Researcher: The target is the microsporidian centromere protein J C-terminal domain-containing protein.

Target sequence: MSEDLFLQQVQIQECSKFIEQLLSKIEKNDTNIKEILRDEIERLKILHIEYKQNLESKKVIHEEKQPLKTRYFLKDGSTYVVDSKGNYKYLYDNKNRSITYHFTNGQIEKTFENGIKEIRYPDGSICIKFGDKDYDFYK

Starting minibinder: MKKKKKEKIEKMLEFFEYALKTLDKKEIDIDSLEKIFDEIVDAAADPDGDEIPDELLDKMKKIIKKLLKKQDKLIKKYKKLL

Co-folded model of the target and the binder:
Amino acid sequence: MSEDLFLQQVQIQECSKFIEQLLSKIEKNDTNIKEILRDEIERLKILHIEYKQNLESKKVIHEEKQPLKTRYFLKDGSTYVVDSKGNYKYLYDNKNRSITYHFTNGQIEKTFENGIKEIRYPDGSICIKFGDKDYDFYK
Amino acid sequence: MKKKKKEKIEKMLEFFEYALKTLDKKEIDIDSLEKIFDEIVDAAADPDGDEIPDELLDKMKKIIKKLLKKQDKLIKKYKKLL
Repeated sequence: MSEDLFLQQVQIQECSKFIEQLLSKIEKNDTNIKEILRDEIERLKILHIEYKQNLESKKVIHEEKQPLKTRYFLKDGSTYVVDSKGNYKYLYDNKNRSITYHFTNGQIEKTFENGIKEIRYPDGSICIKFGDKDYDFYK
Repeated sequence: MKKKKKEKIEKMLEFFEYALKTLDKKEIDIDSLEKIFDEIVDAAADPDGDEIPDELLDKMKKIIKKLLKKQDKLIKKYKKLL
């Protein structure tokens, strides 16, 4: 899943939770909570529209099944690849020109357009790689 | 209550009944969900600057709760496709 879609899902979930809290506290004469509720419903609507637009841009328009992998071509020019053995999957995000690999061991490797790599290891540590021997490591 | 405000409340009641019926359907698409969002926002943001009437509050709460449940189901469905 692209980071944009994941972040949008989190935003929608957080907004929805806040709306549920407001509904549980609202009373007939509580003008302030009603005003906040109206604003949050409007915000949730906008988040939905943005999510729908982003999701439509990720629609699969073509599929190529090969012996070792299946390649999905998305409407926005992005490419999603799933290894037939399940060892990895990756998304090339055409908008950001970045590639994100998800490996079965839980390692996530993202290469940005500028060539910098972010490697998230299964133990939670992070490596930011600027070149073959030029990196920062965070535990 | 003035005639103009009474007609507004009656239109809101008609919409609330439509929204409840629509949200009870097994399948609802994003376009239908967006329409109900728009009309809830319009109902809450009275053009004359008034808040939603208290006598409609319970119905509005019920619609919003159903709307949030349907939204959650749609997002989970799309998450599985990715």

Modeller: Nothing here is measured; every structure and outcome comes from prediction.

Researcher: What happens with I30L in the binder's second helix and I75L in its third?

Modeller: The pair is predicted to be advantageous. Leu30 rests against target Lys52, as isoleucine does. Leu75 keeps the packing on target Gln9, Ile12 and Tyr51 and adds a backbone hydrogen bond to Gln9. Moving the branch point away from the backbone generally suits a helix, which may help at either position. This design becomes the incumbent, the best so far, on which further mutations are made.

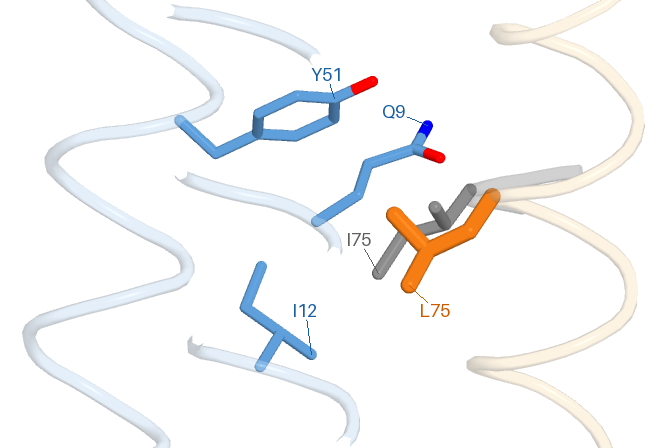
I75L beside target Gln9, Ile12 and Tyr51, with the old side chain gray, the new one orange and target residues blue. Only one of the repeated predictions is pictured each time, with dashes for its possible hydrogen bonds; the text goes by what most predictions agree on, which may be fewer bonds.

Researcher: How about I52Y in a binder loop, with Y78F in the third helix?

Modeller: That is predicted to be severely damaging. Binder residue 52 goes from grazing target Lys34 to grazing Lys28. Phe78 keeps target Leu55 and adds Tyr51, which hardly explains the drop. Elsewhere, binder Phe37, Leu57 and Gln71 lose contacts with target His48, Ile26 and Ser16, respectively, so the disturbance may be widespread.

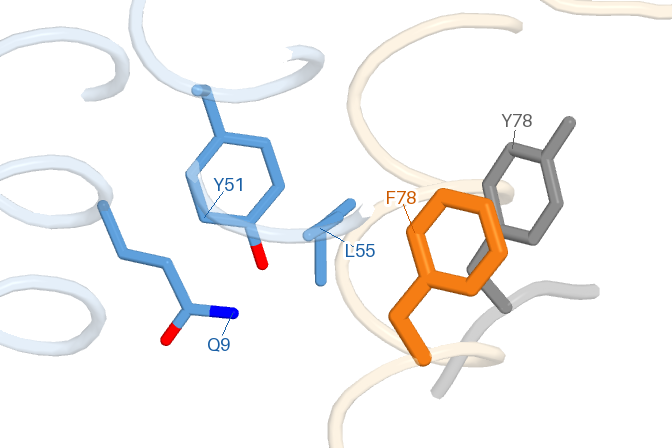
Y78F with target Gln9, Tyr51 and Leu55.

Researcher: And E34P in the second helix, with D54E in the third?

Modeller: They are predicted to be tolerated, leaving the incumbent in place. Binder residue 34 trades packing on target Ile49 for His48, and Glu54 lacks the aspartate's contact with target Lys28. Proline usually strains a helix, but any cost is hidden in this pairing.

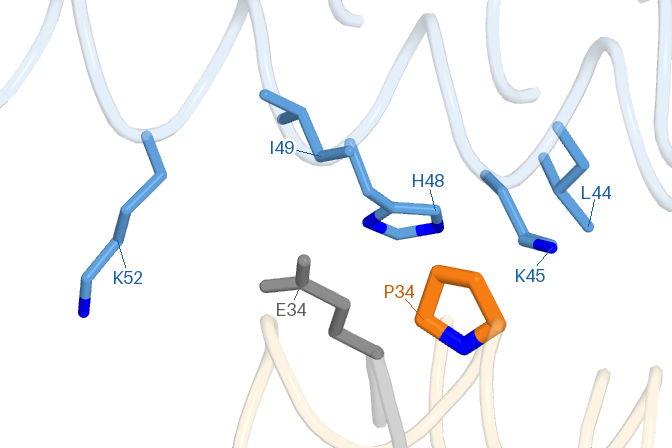
E34P near target Leu44, Lys45, His48, Ile49 and Lys52.

Researcher: What do V41L in the second helix and K79R in the third do?

Modeller: The prediction is that they are damaging. The binder shifts, and its residue 41 leaves target Ile41 and Glu42 for Lys34 and Arg38. Arg79 stays on target Met1 and gains a hydrogen bond to Gln9, but the salt bridge from binder Asp31 to target Lys52 disappears. Leucine may fit poorly where the more compact valine sits.

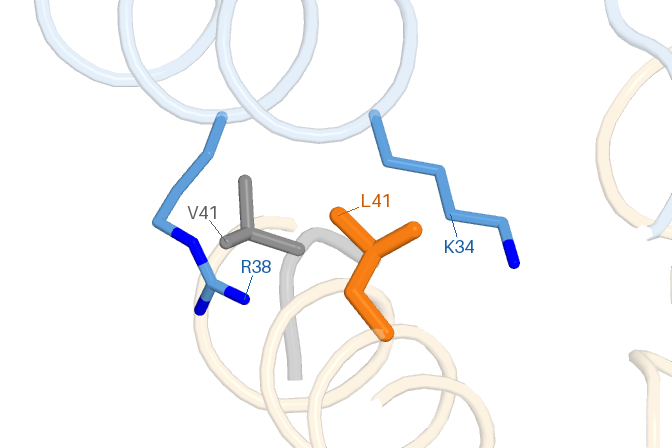
V41L with target Lys34 and Arg38, the old binder overlaid on the new pose.

Researcher: Suppose the binder loop takes D50T and E51Q.

Modeller: Both together are predicted to be tolerated, with no real gain. Thr50 brushes target Glu35 and Arg38, where aspartate has no stable partner. Gln51 lies against target Thr31, replacing glutamate's faint contacts with Lys28, Asn29 and Lys34. These negative charges seem dispensable in this design.

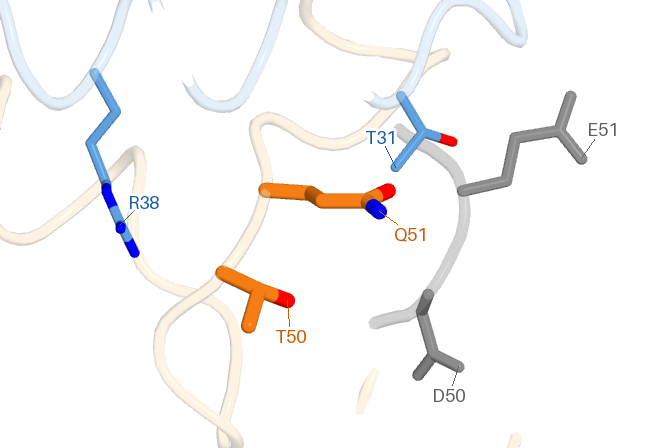
D50T and E51Q near target Thr31 and Arg38, the old binder overlaid on the new pose.

Researcher: What about D38E in the second helix and K65Y in the third?

Modeller: Here the predicted effect is strongly damaging. Glu38 preserves the salt bridge to target Lys45, and Tyr65 packs against target Glu20 and Leu23, whereas lysine only skims Leu23. However, binder Phe37 loses target Lys45 and His48, and binder Ile40 loses target Ile41. The larger side chains may gain local contact while unsettling the second helix.

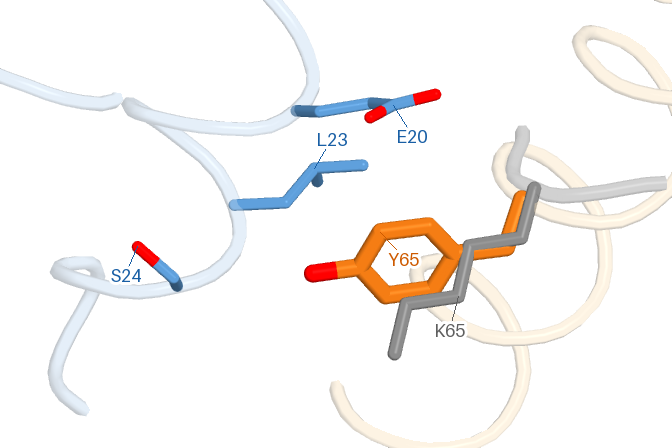
K65Y beside target Glu20, Leu23 and Ser24.

Researcher: How does the binder fare with L33T in the second helix and E51D in the loop?

Modeller: That combination is predicted to be highly damaging. Thr33 hydrogen-bonds to target His48, which leucine only brushes, while Asp51 retains just a slight contact with target Lys34. Binder Gln71 and Leu75 lose their hydrogen bonds to target Ser16 and Gln9. Threonine's weaker helix preference could contribute, but the contacts leave the size of the loss unexplained.

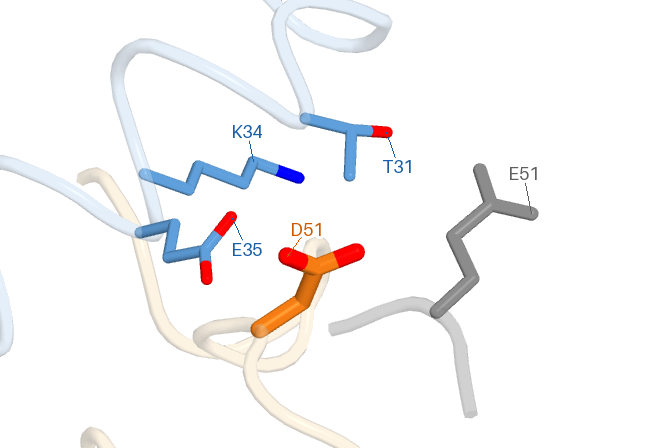
E51D near target Thr31, Lys34 and Glu35, the old binder overlaid on the new pose.

Researcher: And F37Y with I40L, both in the second helix?

Modeller: These are predicted to be tolerated, so the incumbent stands. Tyr37 covers target Leu44, Lys45 and His48 just as phenylalanine does, suggesting room for a hydroxyl on the ring. Leu40 has a looser hold on target Ile41 than isoleucine. Target His48 gains binder Leu30 and Leu33 as partners but loses binder Gln71.

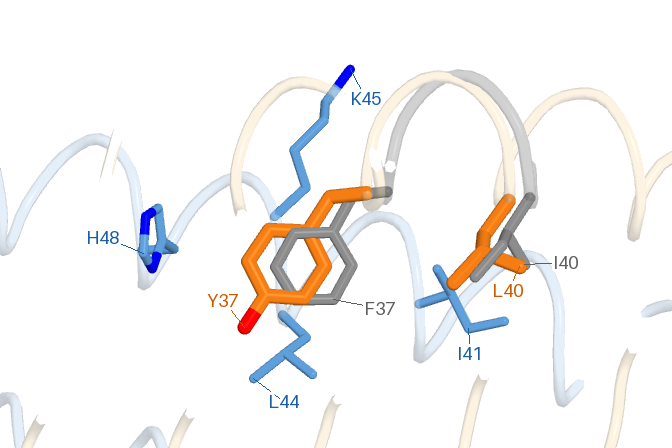
F37Y and I40L against target Ile41, Leu44, Lys45 and His48.

Researcher: What if that ring goes, through F37L, alongside D54N?

Modeller: The design comes out as damaging in the prediction. Binder Leu37 reaches target Ile41 but gives up Leu44, Lys45 and His48. Asn54 still lies against target Lys28, without a complementary charge. Binder Asp38 also ends up near the like-charged target Glu42. Lost packing and poorer charge matching could both contribute.

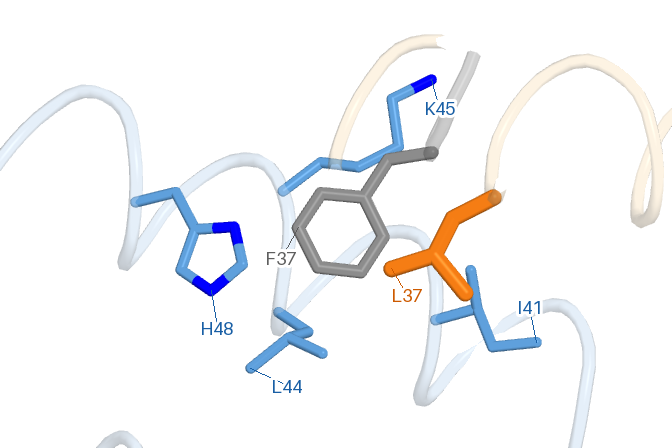
F37L with target Ile41, Leu44, Lys45 and His48.

Researcher: What comes of L33K in the second helix and E51Y in the loop?

Modeller: They are predicted to be damaging. Lys33 loses even leucine's light contact with target His48. Binder Tyr51 settles against target Lys34 and Arg38, more firmly than glutamate touches anything. Meanwhile, binder Leu30 and Asp31 part from target Lys52, and binder Phe37 from target Leu44. The loop's gain apparently fails to offset the losses along the helix.

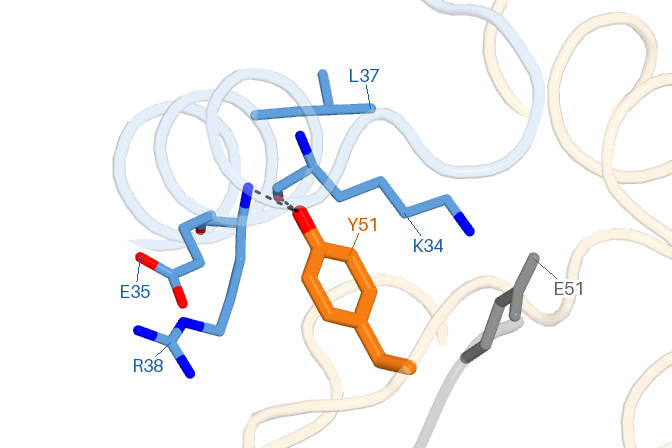
E51Y near target Lys34, Glu35, Leu37 and Arg38, the old binder overlaid on the new pose.

Researcher: How does F37L do when paired with I64V in the third helix?

Modeller: This pairing is predicted to be tolerated, though it does not displace the incumbent. Binder Leu37 only grazes target Ile41 and Leu44, and the smaller Val64 keeps target Leu23 but loses Ile41. The binder moves, bringing its Glu34 against target Lys45 and into a hydrogen bond with His48. That may compensate, so the ring at 37 is not indispensable.

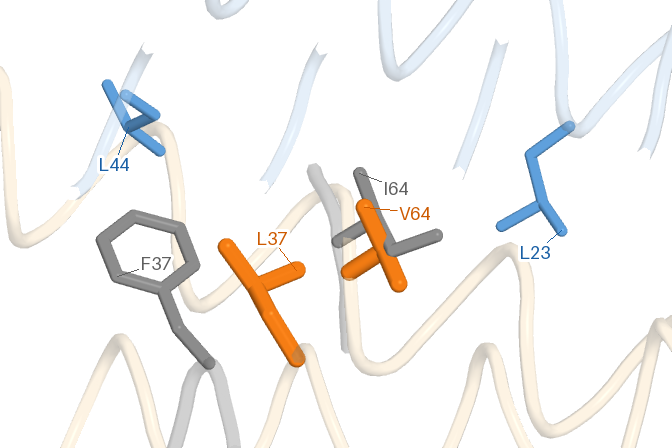
F37L and I64V with target Leu23 and Leu44, the old binder overlaid on the new pose.

Researcher: And V41L together with Y78M?

Modeller: The predicted result is severely damaging. No reliable binding arrangement emerges, so nothing can be said about what replaces binder Val41 on target Ile41 and Glu42, or binder Tyr78 on target Leu55. V41L appears in two losing designs, which makes it a suspect without isolating it.

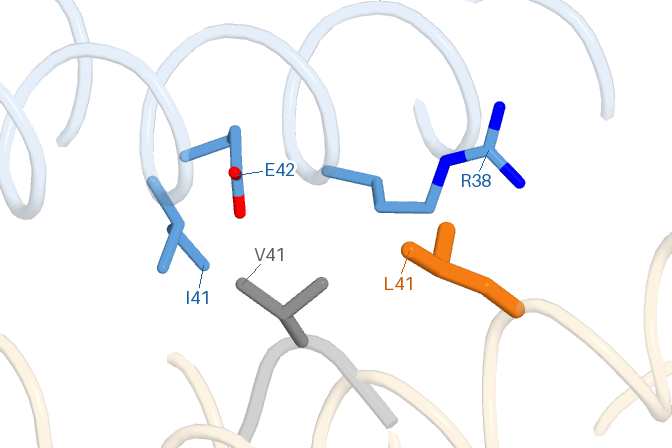
V41L with target Arg38, Ile41 and Glu42, the variant overlaid on the incumbent's pose.

Researcher: What about A44M in the second helix and L57F in the third?

Modeller: They are predicted to be advantageous, and both are carried into a new incumbent. In place of an alanine with no consistent partner, binder Met44 reaches target Leu37 and Arg38. Phe57 keeps leucine's contact with target Ile26 and adds Lys34. Both larger nonpolar groups plausibly cover unused surface, including the carbon chains of arginine and lysine, though their shares cannot be separated.

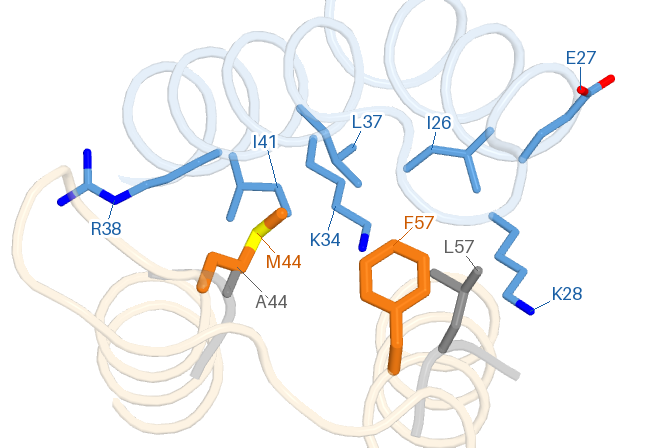
L57F and A44M among target Ile26, Glu27, Lys28, Lys34, Leu37, Arg38 and Ile41.

Researcher: Near the end of the third helix, what do Y78M and K79N do?

Modeller: The prediction has them tolerated, with the incumbent unchanged. Met78 holds target Leu55 and adds Tyr51. Asn79 touches target Met1 and hydrogen-bonds to Gln9, which lysine merely brushes, while binder Leu75 loses its own bond to Gln9. Methionine can evidently serve at 78 here, adding to the suspicion of V41L.

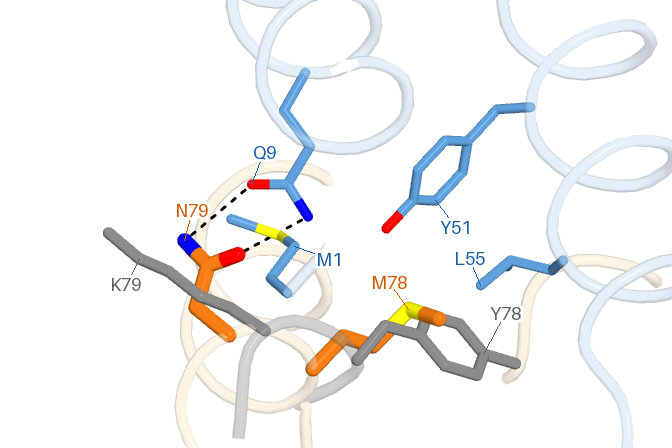
Y78M and K79N with target Met1, Gln9, Tyr51 and Leu55.

Researcher: And F57E with Q71N, both in the third helix?

Modeller: That design is predicted to be damaging. Glu57 forms a salt bridge with target Lys34 but surrenders the ring's packing on Ile26 and Lys34. The shorter Asn71 keeps glutamine's hydrogen bonds to target Ser16 and His48 while losing its packing on Ile12, Leu44 and His48. Polar bonds alone seem a poor substitute for that coverage.

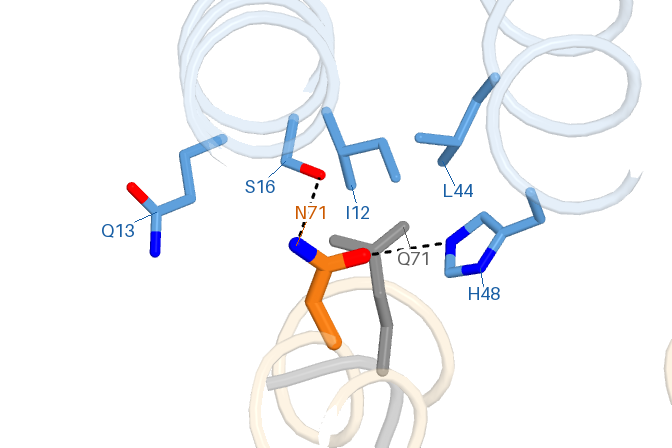
Q71N amid target Ile12, Gln13, Ser16, Leu44 and His48.

Researcher: What happens with D31E in the second helix and K61L in the third?

Modeller: They are predicted to be tolerated and are not carried forward. Glu31 maintains the salt bridge to target Lys52, so either acid can reach it. Residue 61 of the binder swaps target Leu23 for Ile26, and binder Phe57 loses target Lys34. Nonpolar contact seems to be redistributed rather than increased.

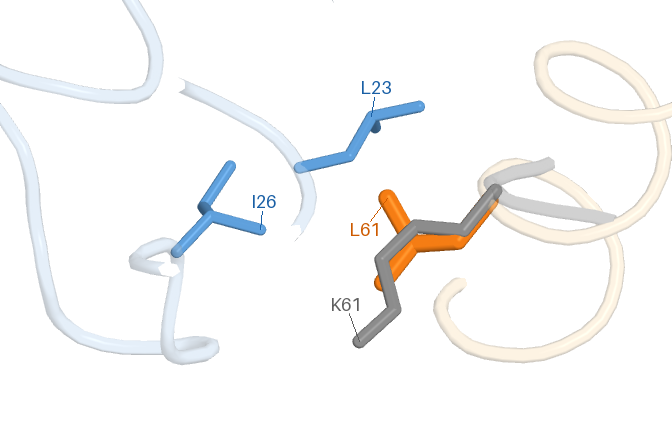
K61L beside target Leu23 and Ile26.

Researcher: How about D38S with L75F?

Modeller: Again the predicted verdict is tolerated, and the incumbent stays. Ser38 gives up the salt bridge to target Lys45 and scarcely reaches it. Phe75 keeps target Gln9, Ile12 and Tyr51 and adds His48, but lacks the backbone hydrogen bond to Gln9. The site accommodates a ring, whose extra packing might offset the lost bonds.

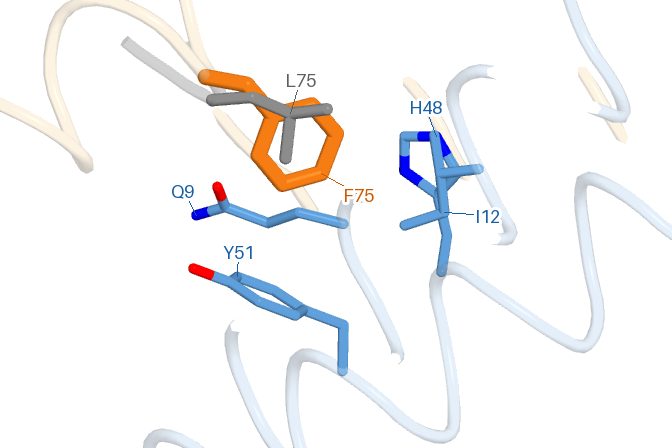
L75F with target Gln9, Ile12, His48 and Tyr51.

Researcher: What do L30N and Q71T bring?

Modeller: They are predicted to be advantageous, making this the new incumbent. Asn30 hydrogen-bonds to target Lys52 instead of packing against it. Thr71 retains packing on target Leu44 and a hydrogen bond to His48, but lets go of Ile12 and Ser16. Its methyl and hydroxyl may suit this mixed surface, where asparagine supplies only hydrogen bonds. Binder Asp31 and Glu34 lose salt bridges to target Lys52, so the contacts only partly explain the gain.

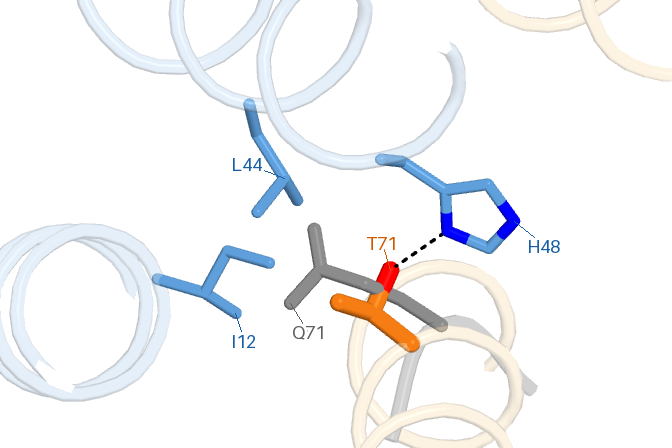
Q71T with target Ile12, Leu44 and His48, the old binder overlaid on the new pose.

Researcher: And V41I with Y78I?

Modeller: These are predicted to be tolerated, without overtaking the incumbent. Binder Ile41 keeps target Arg38 and Ile41 and adds Glu42. Like valine, it branches next to the backbone, which may be why it fits where leucine seems not to. Ile78 holds target Leu5 and Leu55 but loses tyrosine's contacts with Gln9 and Tyr51.

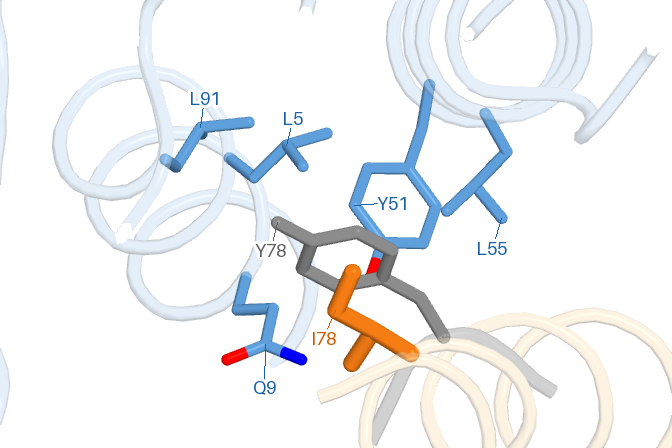
Y78I near target Leu5, Gln9, Tyr51, Leu55 and Leu91.

Researcher: Which design is best overall?

Modeller: The incumbent, carrying I30N, A44M, L57F, Q71T and I75L relative to the start. It is predicted to be far better than the starting binder, with a confidently modelled interface.

Final sequence: MKKKKKEKIEKMLEFFEYALKTLDKKEIDNDSLEKIFDEIVDAMADPDGDEIPDELFDKMKKIIKKLLKKTDKLLKKYKKLL

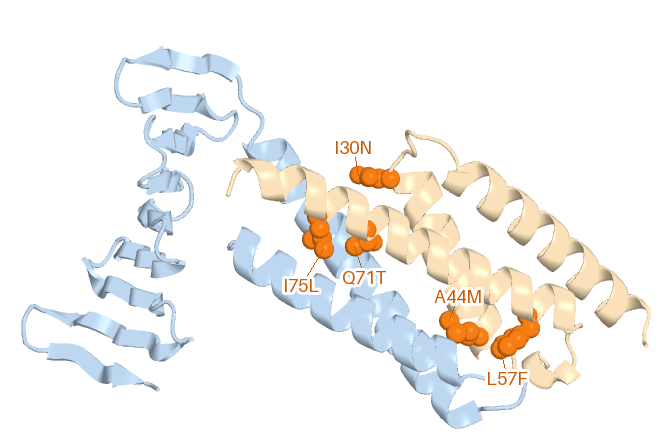
The whole final complex, with the target pale blue, the binder pale orange and side chains differing from the start as orange spheres.

Researcher: What does this target want from a binder?

Modeller: The predictions favor broad nonpolar coverage from the second and third helices. In the second, that means preferably a ring at 37 against target Leu44 and Lys45, valine or isoleucine at 41 against target Ile41, and methionine at 44 against target Leu37 and Arg38.

In the third, they favor phenylalanine at 57 on target Ile26, aliphatic residues at 64 and 68 around target Leu23 and Ile19, leucine or phenylalanine at 75 on target Ile12 and Tyr51, and tyrosine, methionine or isoleucine at 78 on target Leu55. Asn30 and Thr71 together provide hydrogen bonds to target Lys52 and His48, while individual salt bridges often appear expendable.

They argue against leucine at 41, polar residues at 33, glutamate at 57, and tyrosine at 51, 52 or 65. Each of those comes paired with another mutation, so the warnings remain inferences.